Mutations in a nanobody designed against a NodB homology domain

The starting design was a 122-residue nanobody that sat on its target mainly through its CDR3 loop. The target was a NodB homology domain-containing protein from an unclassified Chloroflexota bacterium, possibly one domain of a longer chain. All structures were modeled, and every effect on binding is a prediction rather than a measurement.

Target sequence: MGGRLDPAVEIVQWLIDHDVHATLFPTGKAGTTTTEGRAALELAALRPDLFAIGNHSWHHPDFTTLSAAQMADQLRSSDDAIRDLIGMPTTPWFRPPYGAWTYDVRVGVGAAGWSRLVMWDVDTLDWKSTADGGPTADDIVTKVISRAQGGSIVLMHLGGWHTLEALPDLLAGLQSRGLTPVTLAEMQGT

Starting nanobody: QVQLVETGGGLVQAGGSLRLSCAASGNTFSLSLMGWYRQAPGKQRELVAAINIFGNPSYADSVQGRFTISRDNAKNAVYLQMNSLTPEDTAVYFCNAEKWKLIMDDNGEQYWGQGTQVTVSS

The predicted pose of the binder on its target:
Amino acid sequence: MGGRLDPAVEIVQWLIDHDVHATLFPTGKAGTTTTEGRAALELAALRPDLFAIGNHSWHHPDFTTLSAAQMADQLRSSDDAIRDLIGMPTTPWFRPPYGAWTYDVRVGVGAAGWSRLVMWDVDTLDWKSTADGGPTADDIVTKVISRAQGGSIVLMHLGGWHTLEALPDLLAGLQSRGLTPVTLAEMQGT
Amino acid sequence: QVQLVETGGGLVQAGGSLRLSCAASGNTFSLSLMGWYRQAPGKQRELVAAINIFGNPSYADSVQGRFTISRDNAKNAVYLQMNSLTPEDTAVYFCNAEKWKLIMDDNGEQYWGQGTQVTVSS
């Protein structure tokens, strides 16, 4: 969650209306300093049974360029702002900006309290508009349904251009394959 | 067990180039994040470059534009092409591998090579 957030509240509302479990990875900046980001997180916090919240840094720097102290500052600043807004912690889940991590990043974020560095195996690319060569809603559904399996982590964005449009067929397709969306905490049995 | 062996270090004049190689034993190389780190005398080890299992590189600011990391999964090898070397690049260079998972935790499998010396003279 960073950049475009126009559909964010509608996406979260849709997930709530259909009892779809998800884990959200806001940046502190987008999630707590924008009207749309604040509204989306406040809405998700009404349903802590559906949503876990993870940490995507304060302002989306490449963590491979940061010292351990700078990593901790990014993580704690984001976590503090999110807890102030919605009363939910982001520990232990960290998703690295750009998917960029090294051994030092994993150790550094773990030492600060974010001991689970979360990647993905299905990337919808829903952040990219169709005008710029990004996927249609049907493309998103086809990709996820063809690639997802038990234990998969599907990357989607609350600011995605066709994400909201894709959700009904996506949920139906996952259900037809016997796949149930869960939070990361549910997937790891916590 | 994964064993990592670095080669290609040596003495070079400022402005020169070197190519480091890291050969990995074992069949888990393609499932590992590979990195180059360096440590100068009296300093802490620092990241130089890393390349993930998808081939996407990242670089320290001090080497951006001068160094290029690459991997060859068929040969179980990772390379560091170092151009425009300066005396500040003098260090022991270490290869690192960490096995990739969708959710990385504190129990990650990681391996380090013995290091190769790079010395850049003025």

Numbering is sequential along each chain and follows no antibody scheme. In CDR3, binder Leu102 and Met104 formed backbone-to-backbone hydrogen bonds with target Met119 and Leu117, with Ile103 lying against the target between them. Binder Glu98 made a salt bridge to target Arg106, while CDR1 and framework residues met the target from Trp101 to Tyr103. Each step mutated the reference, meaning the best design so far, and was compared with it.

The first step made Met104Ile and Gly108Pro in CDR3. Met104 had rested against target Trp101, Arg106 and Leu117, while Gly108 had no lasting contact. The pair came out far ahead in the prediction and became the reference. Ile104 kept the methionine's contacts, and Pro108 grazed target Arg106. Binder Leu33 gained target Tyr103 and binder Ser58 bonded to the backbone of target Asp104, although binder Asp105 lost its bond to Arg106. Both new residues restrict backbone motion and may have steadied the loop, but their contributions were not separated.

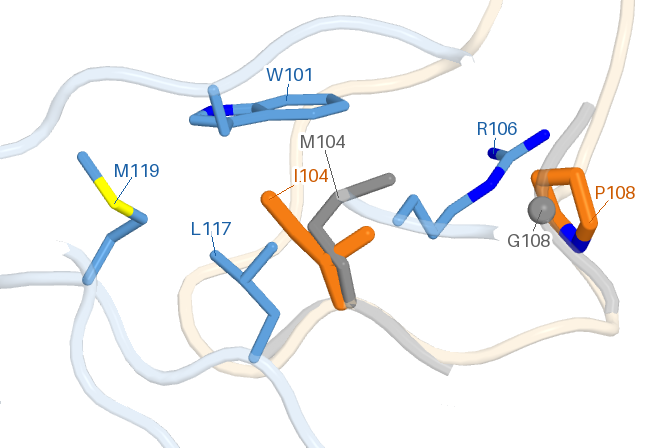
Met104Ile and Gly108Pro near target Trp101, Arg106, Leu117 and Met119, with old side chains in gray, new ones in orange and target residues in blue. In every panel, a dashed line is a polar contact in that particular model; a bond that most other predictions lack is treated as absent in the text.

Step 2 combined Ile104Val, Asp105Glu and Pro108Ala. Besides the Ile104 and Pro108 contacts just described, this involved Asp105, which lay against target Arg116. Predicted binding was greatly reduced. Val104 kept the same partners, Glu105 added hydrogen bonds to target Arg106 and Gln188, and Ala108 lost touch with the target. The added bonds may not have offset a smaller side chain at 104 and a more flexible loop.

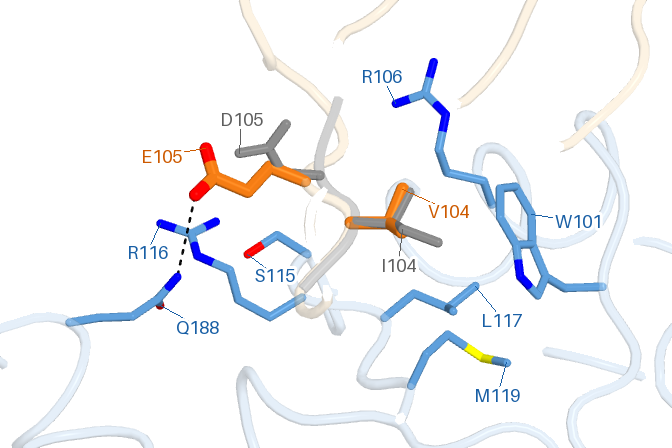
Ile104Val and Asp105Glu with target Trp101, Arg106, Arg116, Leu117 and Gln188.

Step 3 introduced Leu33Arg in CDR1 with Ile103Glu and Asp105Lys. Leu33 had contacted target Trp101 and Tyr103, Ile103 had nestled among target Trp93, Arg116, Ile153, Met187 and Gln188, and Asp105 had adjoined Arg116. The set was predicted to destabilize the complex severely, and no reliable binding arrangement emerged. Charges at two largely hydrophobic contacts, or a lysine beside an arginine, could each have been responsible.

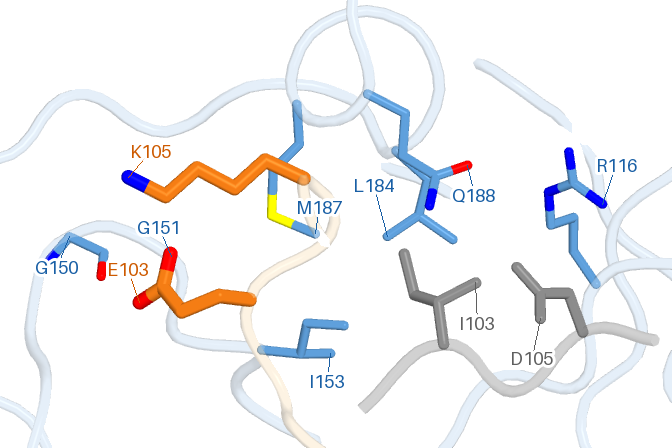
Ile103Glu and Asp105Lys overlaid on the reference pose, near target Arg116, Ile153, Met187 and Gln188.

In step 4, Ser58Tyr in CDR2 accompanied Ile104His. Ser58 had hydrogen-bonded to target Thr102 and Asp104, and Ile104 had touched target Trp101, Arg106 and Leu117. The variant came out behind in the prediction. Tyr58 lay against target Tyr103 and Asp104 without the serine's bonds, and His104 kept the backbone bond but lost Arg106. A bulky ring at 58 or a more polar group at 104 may have fitted less well.

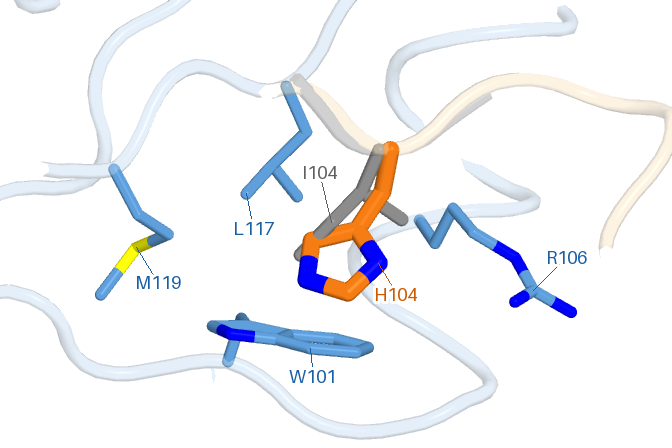
Ile104His beside target Trp101, Arg106, Leu117 and Met119.

Step 5 tested Asn56Tyr alone, at a CDR2 position that had only brushed target Thr102. Predicted binding was essentially unchanged, and the reference stayed. The tyrosine reached target Thr64, a contact that apparently added little.

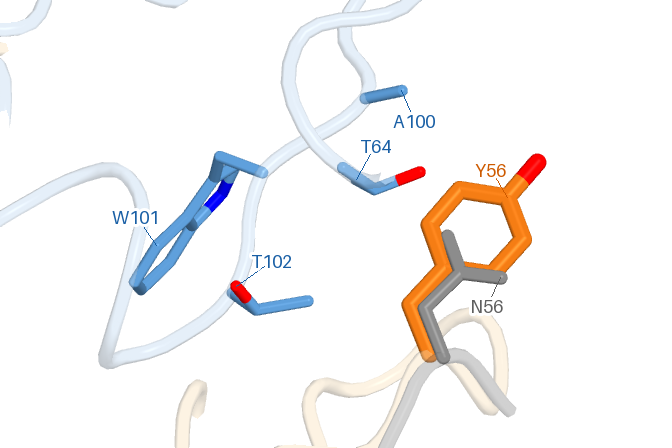
Asn56Tyr near target Thr64, Ala100, Trp101 and Thr102.

Step 6 paired Leu102Asn with Ile104Tyr. Leu102 had lain against target Trp120, Asp121 and Ile153, and Ile104 against Trp101, Arg106 and Leu117. These mutations were expected to reduce affinity sharply. The nanobody could not be placed with confidence, perhaps because asparagine removed a hydrophobic contact or because tyrosine was too large for its site.

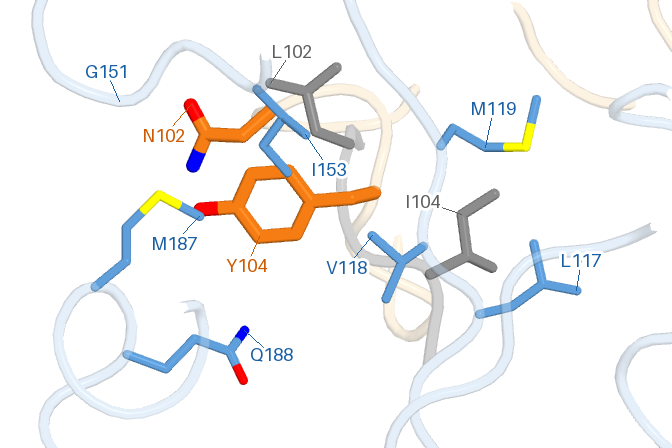
Leu102Asn and Ile104Tyr overlaid on the reference pose, with target Leu117, Val118, Met119 and Ile153.

Step 7 made Asn56Glu, Ser58Gly and Leu102Gln. The old residues had, respectively, skimmed target Thr102, bonded to target Thr102 and Asp104, and contacted target Met119 to Asp121 and Ile153. The variant fell far behind in the prediction, with no dependable model of the complex. A polar amide at 102 was again a plausible cause, though so were the missing serine hydroxyl and the new charge.

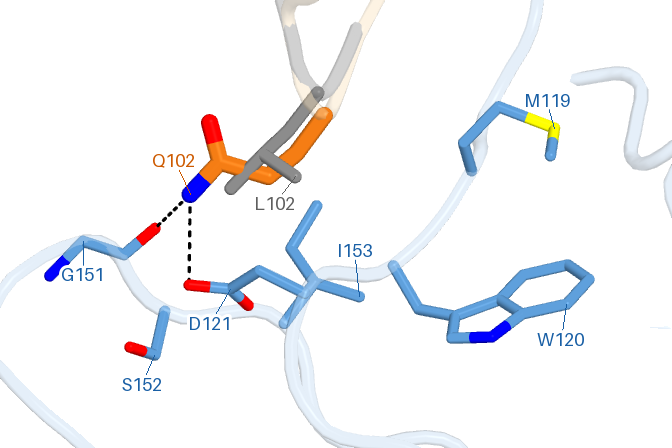
Leu102Gln near target Met119, Trp120, Asp121 and Ile153.

Glu98Asp, Ile103Asn and Ile104Val made up step 8. Glu98 had formed the salt bridge to target Arg106, while the isoleucines had occupied the sites around target Ile153 and Leu117. Together they were predicted to impair binding severely, leaving the binder's placement uncertain. The shorter aspartate may have struggled to reach the arginine, and the other mutations both removed nonpolar surface.

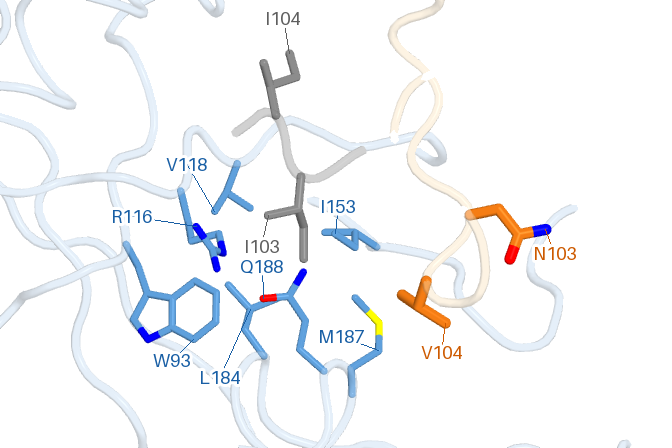
Ile103Asn and Ile104Val overlaid on the reference pose, near target Trp93, Arg116, Ile153, Met187 and Gln188.

Step 9 made only Ile104Pro, replacing the residue whose backbone bonded to target Leu117. This was predicted to destabilize the complex greatly, and no trustworthy pose was found. Proline has no amide hydrogen and bends the chain, so it probably disrupted the strand-like pairing with the target.

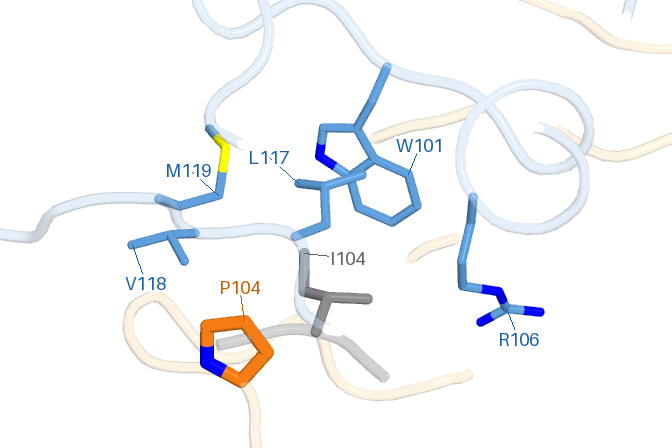
Ile104Pro overlaid on the reference pose, beside target Trp101, Arg106, Leu117 and Met119.

Step 10 revisited Asn56Tyr, now with Trp100Asn and Gln110Asp in CDR3. Asn56 had grazed target Thr102, Trp100 had leaned on target Met119, and Gln110 had no persistent partner. The combination was expected to enhance affinity, and all three mutations entered the reference. Tyr56 now met target Ala100, while Asn100 and Asp110 made no regular contact. Since Asn56Tyr alone had been neutral, the gain presumably needed at least one CDR3 mutation, but the contacts did not explain it.

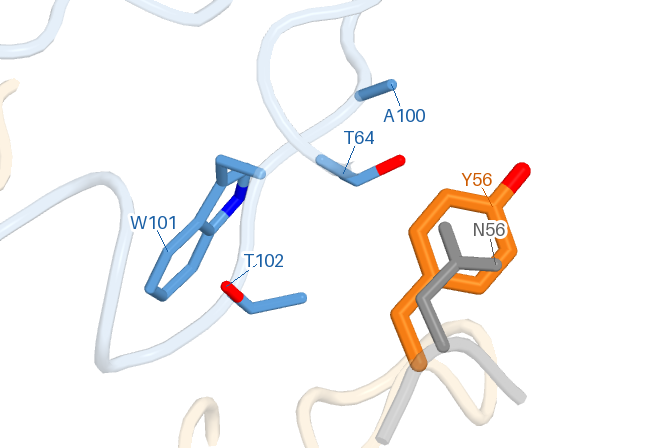
Asn56Tyr with target Thr64, Ala100, Trp101 and Thr102.

Step 11 was Pro57Leu in CDR2, where the proline had made slight contact with target Thr102. Predicted binding was reduced. Leucine touched Thr102 just as lightly, while binder Tyr56 gained target Thr64 and binder Ala50 lost target Tyr103. These small shifts offered no clear explanation.

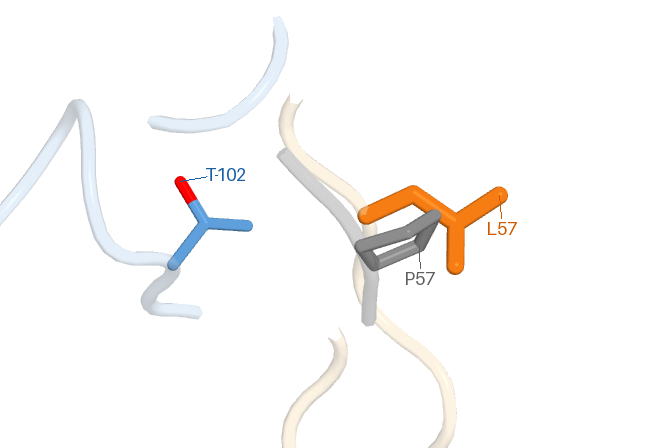
Pro57Leu next to target Thr102.

Step 12 combined Ile104Leu and Pro108Leu. Ile104 had contacted target Trp101, Arg106 and Leu117, and Pro108 had just reached Arg106. The pair came out far behind in the prediction. Yet Leu104 kept every partner, and Leu108 made fuller contact with Arg106. As in step 2, both the isoleucine and the proline were gone, suggesting that their shape or stiffness mattered more than added contact.

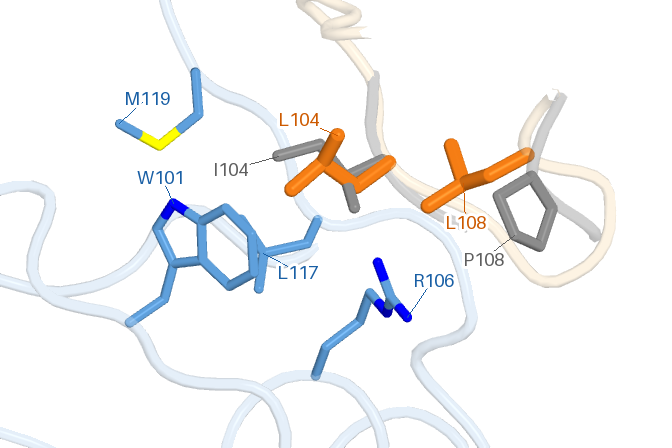
Ile104Leu and Pro108Leu near target Trp101, Arg106, Leu117 and Met119.

In step 13, Asp105Thr replaced the acidic residue lying against target Arg116. The prediction showed no appreciable change in binding, so the reference was retained. Thr105 kept that contact and bonded through its backbone to target Arg106. A negative charge therefore seemed dispensable here.

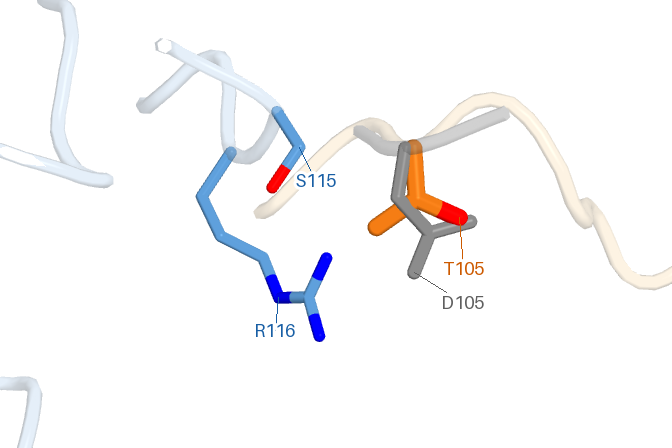
Asp105Thr beside target Ser115 and Arg116.

Step 14 made Asn100Gly and Asp106Pro in CDR3. Asn100 had no lasting contact, and Asp106 had only brushed target Ser115. The mutations were predicted to impair binding. Pro106 settled against Ser115 and Gly100 stayed clear of the target, but binder Ile104 lost target Arg106 and binder Ala50 lost target Tyr103. Altering backbone freedom on either side of residues 102 to 104 may have shifted them.

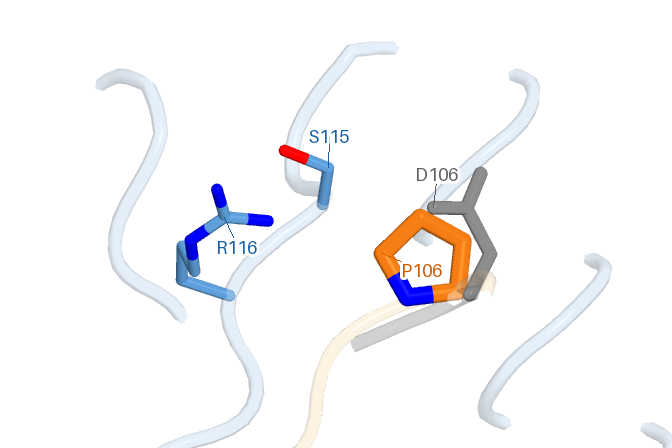
Asp106Pro near target Ser115 and Arg116.

Step 15 was Leu31Phe, at a CDR1 position with no regular target contact. Predicted binding was improved, and this variant became the reference. Phe31 also stayed off the target, but binder Ser32 and Tyr56 both gained target Trp101, while binder Ser58 gave up its bond to the side chain of target Asp104. The effect was probably indirect, with the larger ring repositioning the neighboring loops.

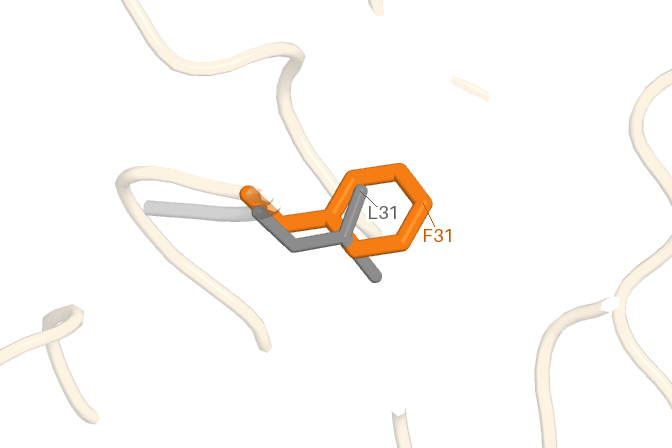
Leu31Phe, with no target residue close enough to be drawn.

Step 16 tried Pro57His at the position that grazed target Thr102. It came out about level in the prediction and was not kept. His57 touched Thr102 as lightly as proline had, while binder Ala50, Tyr56 and Ser58 lost contacts with target Tyr103, Trp101 and Thr102, respectively. Proline was thus apparently not essential, and the contacts did not show why histidine fared better than leucine.

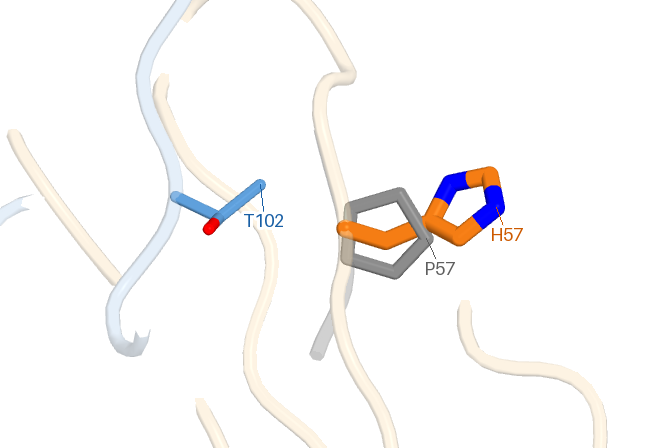
Pro57His next to target Thr102.

Step 17 introduced Tyr56Phe, Ser58Tyr and Leu102Phe. Tyr56 had contacted target Ala100 and Trp101, Ser58 had bonded to target Thr102 and the Asp104 backbone, and Leu102 had lain against target Trp120, Asp121, Ser152 and Ile153. The set was expected to reduce affinity greatly. Phe56 lost Trp101, Tyr58 traded hydrogen bonds for simple contact, and Phe102 kept its backbone bond but lost Ser152. Binder Ile104 also parted from target Arg106. The rings at 58 and 102 may have been too bulky, though neither was tested alone.

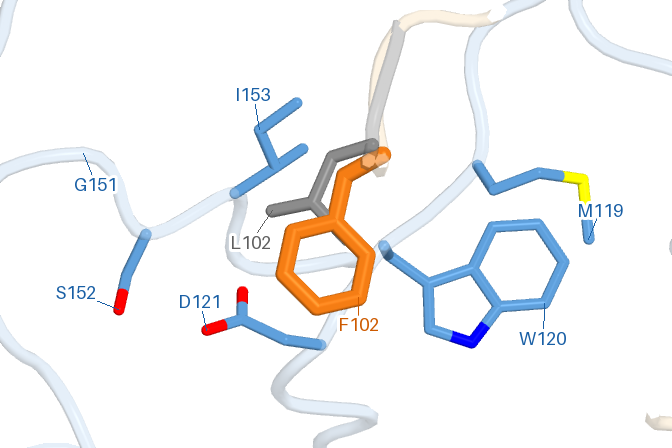
Leu102Phe among target Met119, Trp120, Asp121, Ser152 and Ile153.

Step 18 made Phe54Asn in CDR2, where the phenylalanine had rested on target Met119. Predicted binding was about the same, and the reference stood. Asn54 only skimmed target Gly99 and Met119, and binder Ala50 and Tyr56 lost target Tyr103 and Trp101. The ring at 54 appeared to contribute little.

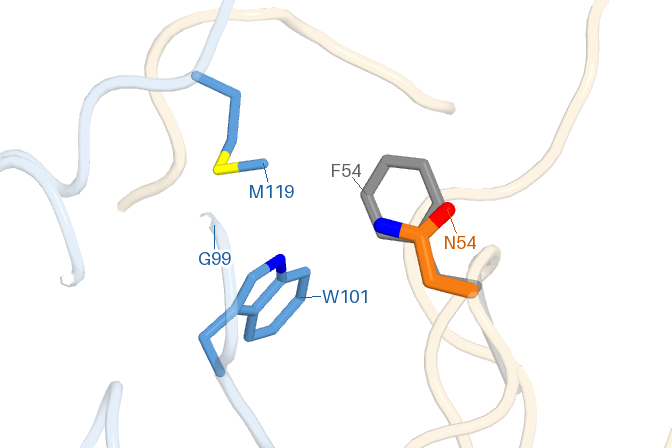
Phe54Asn near target Gly99, Trp101 and Met119.

The best design overall was the one from step 15, carrying Leu31Phe, Asn56Tyr, Trp100Asn, Met104Ile, Gly108Pro and Gln110Asp. It came out far ahead of the start in the prediction, with a confidently modeled interface.

Final nanobody: QVQLVETGGGLVQAGGSLRLSCAASGNTFSFSLMGWYRQAPGKQRELVAAINIFGYPSYADSVQGRFTISRDNAKNAVYLQMNSLTPEDTAVYFCNAEKNKLIIDDNPEDYWGQGTQVTVSS

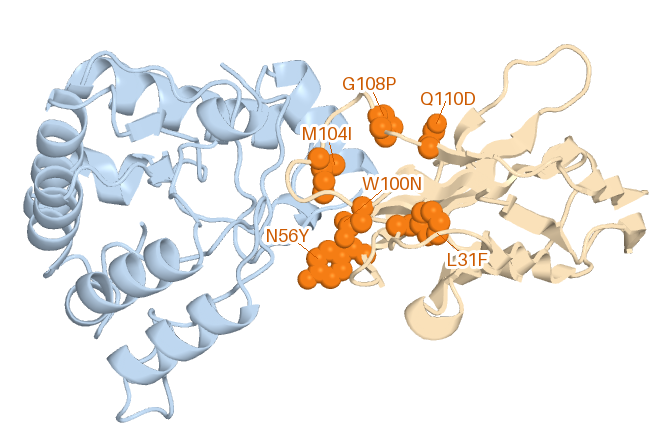
The final complex, with the target in pale blue, the binder in pale orange and side chains that differ from the start as orange spheres.

For this target, the predictions favored a CDR3 whose backbone paired with the target loop at Leu117 and Met119 and carried medium-sized aliphatic side chains. Binder Leu102 sat by target Trp120 and Ile153, Ile103 by target Trp93, Ile153 and Met187, and Ile104 by target Trp101 and Leu117, with Pro108 possibly bracing the loop. Around this core, the favored design kept binder Glu98 opposite target Arg106, Leu33 against target Trp101 and Tyr103, and a small hydroxyl side chain at 58 for target Thr102 and the Asp104 backbone. Phenylalanine was preferred to leucine at binder position 31, while positions 54 and 105 tolerated asparagine and threonine.

The predictions argued against proline at binder position 104 and leucine at 57, each tested alone. They also disfavored variants with polar or charged residues at 102 or 103, aromatic rings at 58, 102 or 104, or replacements for both Ile104 and Pro108, although that evidence came from combined mutations. Additional contacts did not reliably improve predicted binding, so the results favored preserving the shape and hydrophobic character of CDR3.